Antibody Fv recognition of an HTH cro/C1-type domain-containing protein

The target is a bacterial HTH cro/C1-type domain-containing protein: MTVSETKPSSRMKVAENVRVLRMAMGVSQEALALKAGFHRTYVSQVEREMVNLTVDNLDKLARALKVDSARLLAIPRKKKEKASP

The starting Fv, numbered sequentially along each chain, is: VH: EVQLVESGGGLVQPGGSLRLSCAASGFTYDDKNAHWVRQAPGKGLEWVAYIVIDDGPTSYADSVKGRFTISADTSKNTAYLQMNSLRAEDTAVYYCARIDFNKNAAFDYWGQGTLVTVSS VL: DIQMTQSPSSLSASVGDRVTITCRASQSISSFLAWYQQKPGKAPKLLIYSASSLQSGVPSRFSGSRSGTDFTLTISSLQPEDFATYYCQQTLELPRTFGQGTKVEIK

Predicted starting complex, target first:
Amino acid sequence: MTVSETKPSSRMKVAENVRVLRMAMGVSQEALALKAGFHRTYVSQVEREMVNLTVDNLDKLARALKVDSARLLAIPRKKKEKASP
Amino acid sequence: EVQLVESGGGLVQPGGSLRLSCAASGFTYDDKNAHWVRQAPGKGLEWVAYIVIDDGPTSYADSVKGRFTISADTSKNTAYLQMNSLRAEDTAVYYCARIDFNKNAAFDYWGQGTLVTVSS
Amino acid sequence: DIQMTQSPSSLSASVGDRVTITCRASQSISSFLAWYQQKPGKAPKLLIYSASSLQSGVPSRFSGSRSGTDFTLTISSLQPEDFATYYCQQTLELPRTFGQGTKVEIK
Repeated sequence: MTVSETKPSSRMKVAENVRVLRMAMGVSQEALALKAGFHRTYVSQVEREMVNLTVDNLDKLARALKVDSARLLAIPRKKKEKASP
Repeated sequence: EVQLVESGGGLVQPGGSLRLSCAASGFTYDDKNAHWVRQAPGKGLEWVAYIVIDDGPTSYADSVKGRFTISADTSKNTAYLQMNSLRAEDTAVYYCARIDFNKNAAFDYWGQGTLVTVSS
Repeated sequence: DIQMTQSPSSLSASVGDRVTITCRASQSISSFLAWYQQKPGKAPKLLIYSASSLQSGVPSRFSGSRSGTDFTLTISSLQPEDFATYYCQQTLELPRTFGQGTKVEIK
């Protein structure tokens, strides 16, 4: 069954925002996992949308990425997708 | 296959400016991020600047903050380092380097470097 | 910032010798360490990433190991093309920081 998507899910928002912010810090998925106190594969699973994150784990990611946790749920902007006002 | 080619180095007086270019081939910057690393004559390696491509965040070493600006033009697959208010201690070979996050953010490819000499 | 202290600053060795270079991090960096080789007039070349993983195309005589915050690069049998300067680098975070280098000379 094909799922039609019209809005990004919270998992997709977190996945993309974590990837972008992690790359801004210049760290690998494994390095971010270490900084946040997770198993070395956890951030990879988050970025692949394989994890239903708890609020506490969202906070751990946000703290390691040096942002408020709300930033991880913001609508992502990816590459030159024209965002006309 | 993967290549990074720097250009734009030269001799400049203190207080002057130069713009370095790093042209990439064999990959797109969308997949990797650009770094500049420098090496003063007879000295070790010093990280200088980093940009997340697509006009993303930048980061700078304290020694160059406020004087250097890193940017990128994805249509030309090229990163730039604008160097202003140059000082003698900025004399170095400037390398661009590609980070590989699958190798725990090691620099897996480097350009051949371009020499910047800041002297009266 | 994370400081990387590399030793020795230089060493002299003969072809066939076993060479060991050490690097100490000022704080835990887990296995987020790379080793580079640089020959005069050339750019650095990645040898080892993640403390002990060998980059593609690098001869197996090179190896890396970790004990806590101490990291070791070993060349099991030095070859003529191995006379170069070697750098460690932490890859955990920005600013990226390097050891001051170890020059390996023929003697």

All structures and binding changes described here are computational predictions rather than experimental observations.

The first candidate carries VL Leu94Ile, and the modelled interface deteriorates. Leucine rests against target Met25, whereas with isoleucine the Fv cannot be placed reliably. The two residues are isomers, which suggests that shape matters here. The starting design remains the baseline.

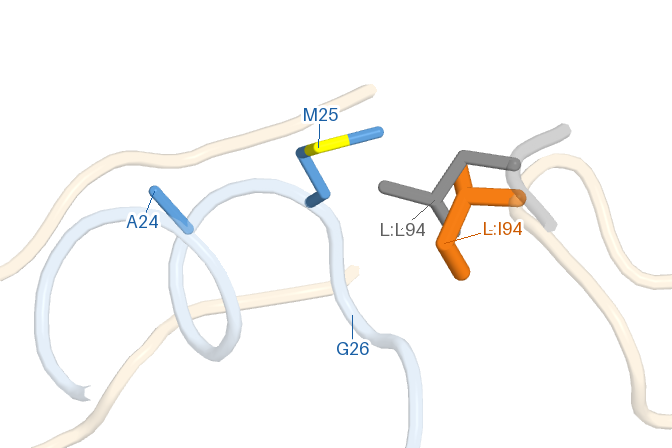
VL Leu94Ile, with the old side chain in gray, the new one in orange, and target Ala24, Met25 and Gly26 in blue. Dashes in these pictures mark polar contacts in a single prediction; the text follows the consensus of the predictions, so the two can differ.

Pairing VH Asn104Gly with VL Arg96Tyr leaves predicted binding about the same. Glycine gives up the hydrogen bond to target Ser28, tyrosine takes over arginine's bond to the target Gly26 backbone, and VH Asp30 gains contact with target Lys82. Gains and losses may cancel, and neither mutation is kept.

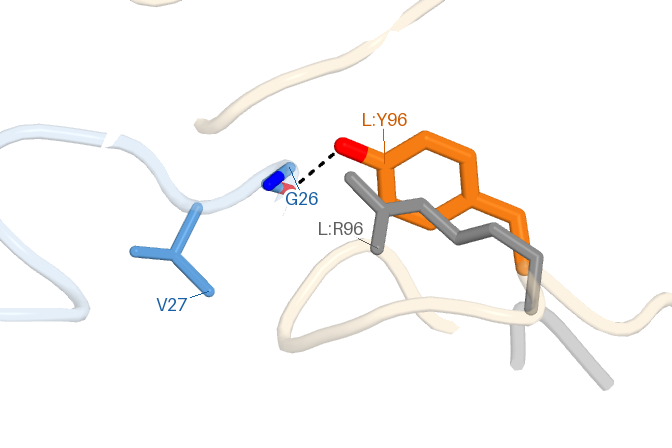
VL Arg96Tyr beside target Gly26 and Val27.

VH Asn33Met is computed to be roughly neutral. Asparagine only grazes target Met23, while the longer, nonpolar methionine lies against it. The added contact brings no evident benefit, and the baseline stands.

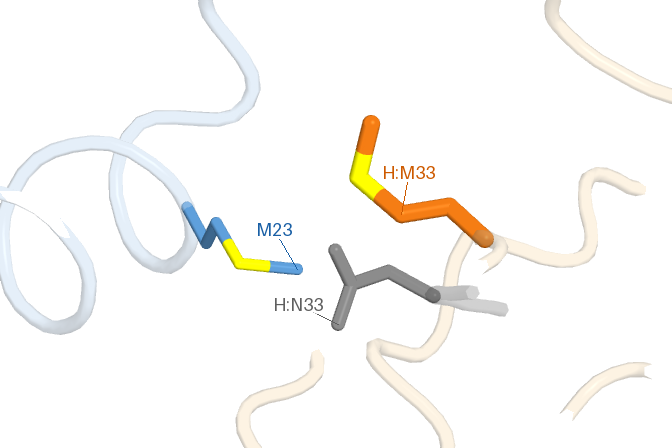
VH Asn33Met beside target Met23.

With VH Pro57Val, the modelled interface deteriorates. This CDR-H2 proline sits against target Ala24, and the valine candidate has no well-defined binding mode. Valine is also small and nonpolar, so proline's restraint on the backbone may be what it fails to replace.

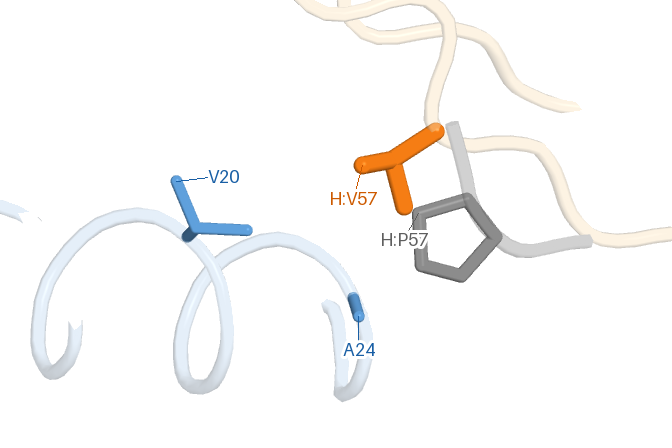
VH Pro57Val with target Val20 and Ala24.

VH Val52Ser is computed to be strongly unfavorable. Valine also touches target Ala24, and with serine the arrangement of the complex becomes uncertain. A small hydroxyl-bearing side chain is probably a poor partner for this nonpolar patch of helix.

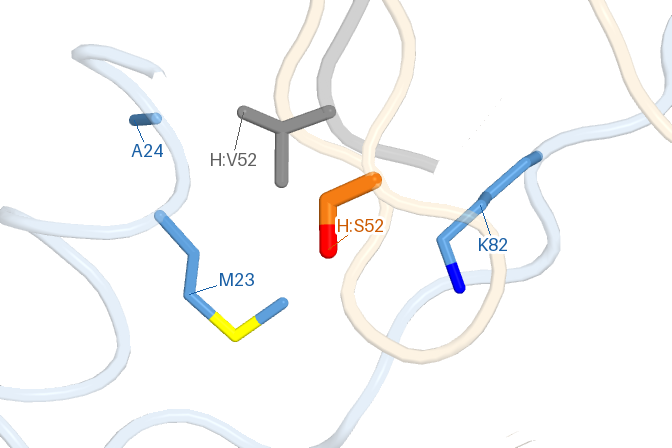
VH Val52Ser with target Met23, Ala24 and Lys82.

The next candidate, VL Leu92Trp, improves the modelled interface. Leucine in this CDR-L3 position contacts target Ala31 and Lys35. Tryptophan keeps both, reaches target Leu34, and forms a hydrogen bond from its own backbone to that same lysine. The broad indole ring plausibly covers more of the helix face, and this candidate becomes the baseline.

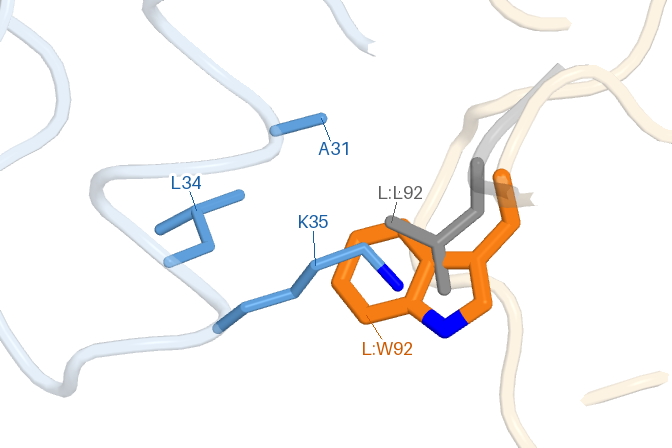
VL Leu92Trp with target Ala31, Leu34 and Lys35.

On that background, VH Asn104Tyr is computed to be unfavorable. The hydrogen bond to target Ser28 gives way to packing against target Glu30, and VL Trp92 loses its backbone bond to target Lys35. The earlier glycine candidate shed the serine bond without net cost, albeit alongside another mutation, so tyrosine's bulk may be the greater problem.

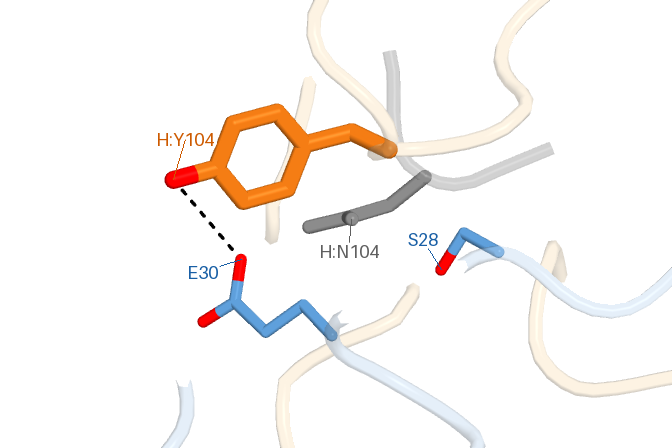
VH Asn104Tyr beside target Ser28 and Glu30.

Together, VH Tyr50Asp and VH Asp55Glu make little difference to predicted binding. Removing tyrosine sacrifices a hydrogen bond to the target Met23 backbone and close packing on target Met23, Ala24 and Gly26. However, VH Asn33 now bonds to that backbone, and VH Val52 meets target Ala24. VH Glu55 settles against target Val20, which aspartate only brushed, and bonds through its backbone to target Arg77, but it also approaches the like charge of target Glu16. These exchanges appear to balance, and the pair is not adopted.

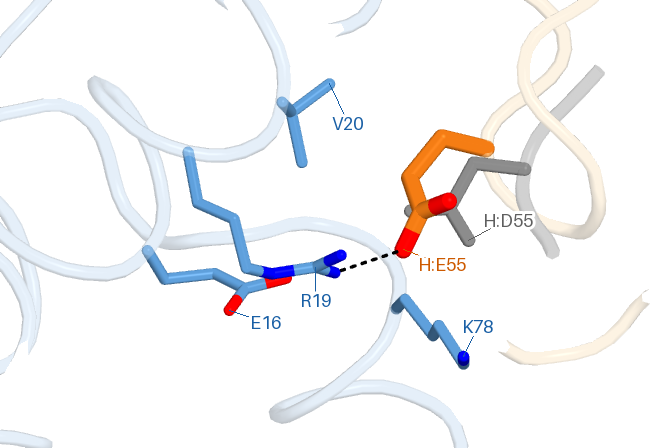
VH Asp55Glu with target Glu16, Arg19, Val20 and Lys78.

VL Phe32Tyr makes the modelled interface deteriorate sharply. The CDR-L1 phenylalanine lies across target Glu30, Ala31 and Leu34, while the tyrosine candidate yields no dependable complex. The added hydroxyl may lack room or a hydrogen-bonding partner.

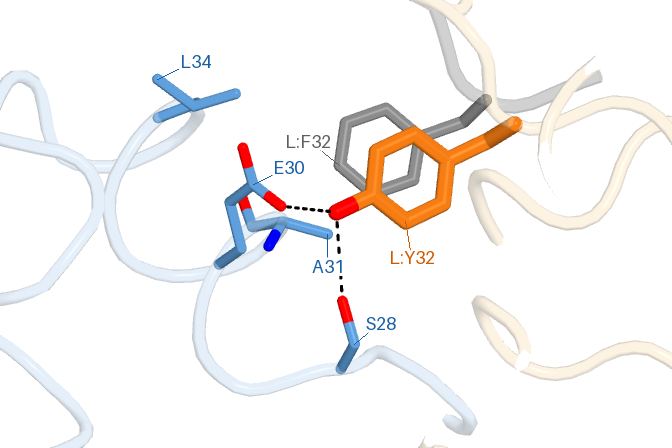
VL Phe32Tyr with target Ser28, Glu30, Ala31 and Leu34.

VH Val52Ser, now made in the presence of VL Trp92, is computed to be unfavorable. In this baseline valine leans on target Met23, and serine holds no lasting contact with the target. Both serine candidates point to a need for nonpolar bulk here.

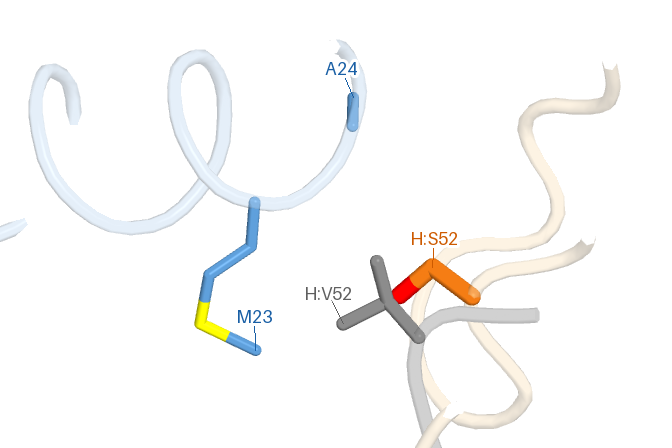
VH Val52Ser beside target Met23 and Ala24.

When VH Asp55Gly is combined with VL Leu94Val, the modelled interface deteriorates severely. In the baseline the aspartate skims target Val20, and the leucine fits against target Met25 and Gly26. The double mutant cannot be positioned with confidence. A shortened leucine and a more flexible CDR-H2 are both possible causes, and their effects cannot be separated.

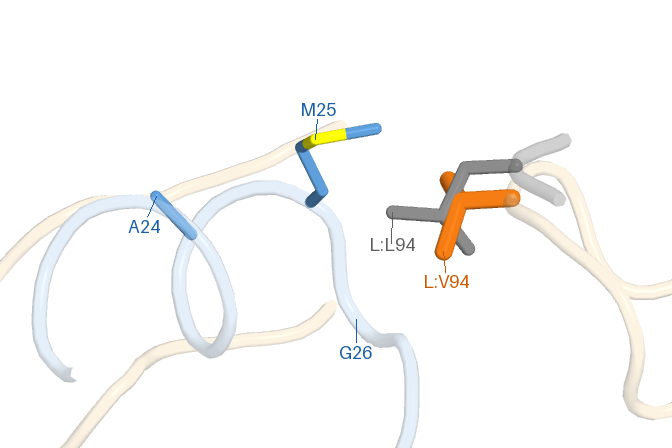
VL Leu94Val with target Ala24, Met25 and Gly26.

The single mutation VL Leu94Asn is computed to be unfavorable. Asparagine makes a hydrogen bond to the target Met25 backbone in place of leucine's packing on target Met25 and Gly26. That bond probably does not repay the lost nonpolar contact and the cost of stripping water from an amide.

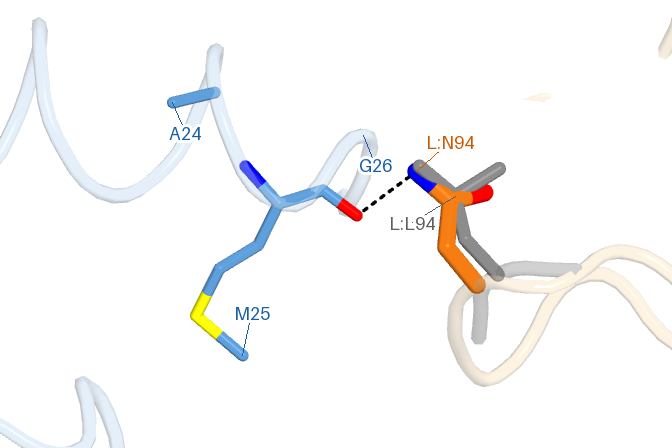
VL Leu94Asn with target Ala24, Met25 and Gly26.

With VL Phe32Asp, the modelled interface deteriorates greatly. The ring that covered target Glu30, Ala31 and Leu34 is gone, and no reliable binding geometry emerges. A short carboxylate would offer little nonpolar surface and could be repelled by the target glutamate.

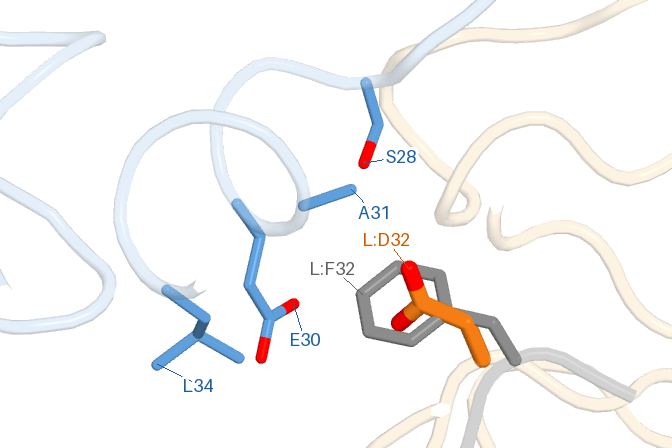
VL Phe32Asp with target Ser28, Glu30, Ala31 and Leu34.

In the same loop, VL Ser30Ile is computed to be unfavorable. Serine hardly reaches target Leu34, whereas isoleucine makes close contact with it. That pairing looks chemically suitable, so the contacts do not explain the result.

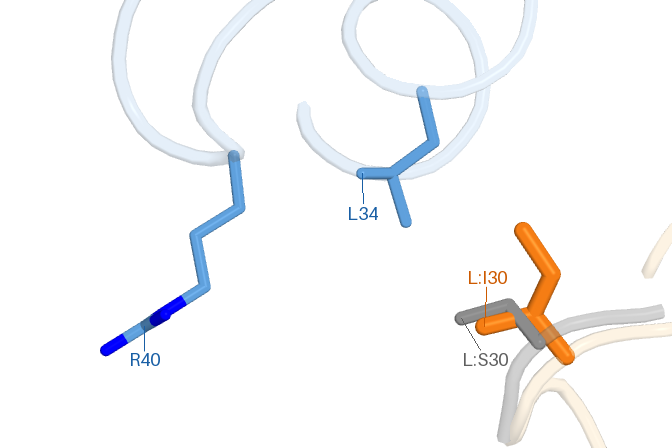
VL Ser30Ile beside target Leu34 and Arg40.

VL Phe32Leu improves the modelled interface. Leucine keeps contact with target Glu30 and Ala31 but no longer covers target Leu34. Elsewhere, VH Asn104 gains packing on target Glu30, and VL Trp92 loses its backbone bond to target Lys35. Set beside tyrosine and aspartate, leucine suggests that this site favors a nonpolar side chain and does not need a ring. The mutation joins VL Trp92 in the baseline.

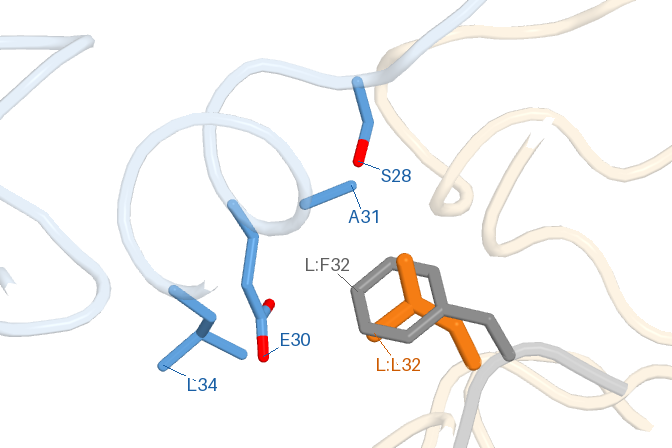
VL Phe32Leu with target Ser28, Glu30, Ala31 and Leu34.

The combination of VH Asp30Pro and VH Ile99Met is computed to be favorable. Neither aspartate nor proline at VH position 30 holds a persistent target contact in this background. In CDR-H3, methionine closes onto target Gly26, which isoleucine scarcely reached, while VH Phe101 loses contact with target Ser28. The flexible methionine may fit the glycine surface better, and proline may stiffen CDR-H1, but neither mutation is tested alone. Both are kept.

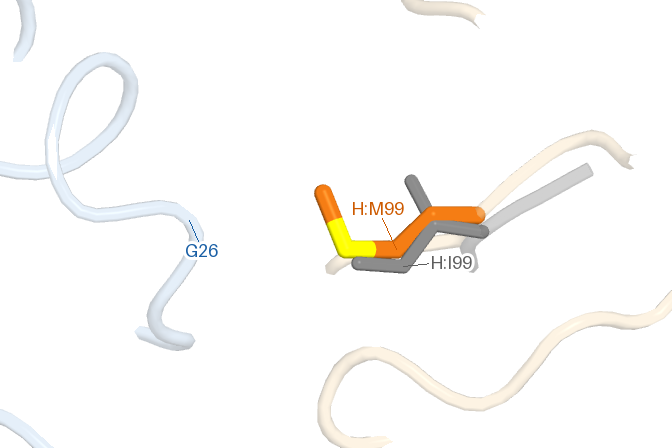
VH Ile99Met beside target Gly26.

The best design overall therefore carries VH Asp30Pro, VH Ile99Met, VL Phe32Leu and VL Leu92Trp. Its modelled interface is greatly improved over the start and is predicted with confidence. Its sequence is: VH: EVQLVESGGGLVQPGGSLRLSCAASGFTYPDKNAHWVRQAPGKGLEWVAYIVIDDGPTSYADSVKGRFTISADTSKNTAYLQMNSLRAEDTAVYYCARMDFNKNAAFDYWGQGTLVTVSS VL: DIQMTQSPSSLSASVGDRVTITCRASQSISSLLAWYQQKPGKAPKLLIYSASSLQSGVPSRFSGSRSGTDFTLTISSLQPEDFATYYCQQTWELPRTFGQGTKVEIK

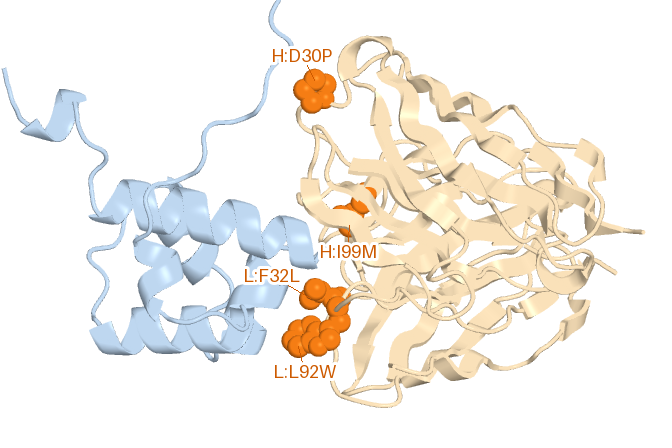
The final complex, with the target in pale blue, the Fv in pale orange, and side chains that differ from the start as orange spheres.

Against this target, the predictions favor closely fitted nonpolar side chains along the helix, loop and helix running from Met23 to Lys35. On the target helix bearing Ala31 and Leu34, they favor a broad tryptophan at VL 92 and leucine at VL 32. Target Met23 and Ala24 are well served by VH Val52 and Pro57. Around target Gly26, the favored arrangement has leucine at VL 94, together with VH Phe101, which is never varied, and VH Met99, whose support comes only jointly with VH Pro30.

Polar contacts surround this packing. VH Tyr50 and VL Arg96 bond to the target backbone at Met23 and Gly26 respectively, VH Asn104 bonds to target Ser28 and Glu30, and VL Glu93 forms a salt bridge with target Lys35. The first three can be replaced within double mutants at little predicted cost, while the salt bridge is untested. The predictions argue against a hydroxyl or negative charge at VL 32, serine at VH 52, valine at VH 57, beta-branched or polar residues at VL 94, tyrosine at VH 104 and isoleucine at VL 30, even where the mutation adds a new contact.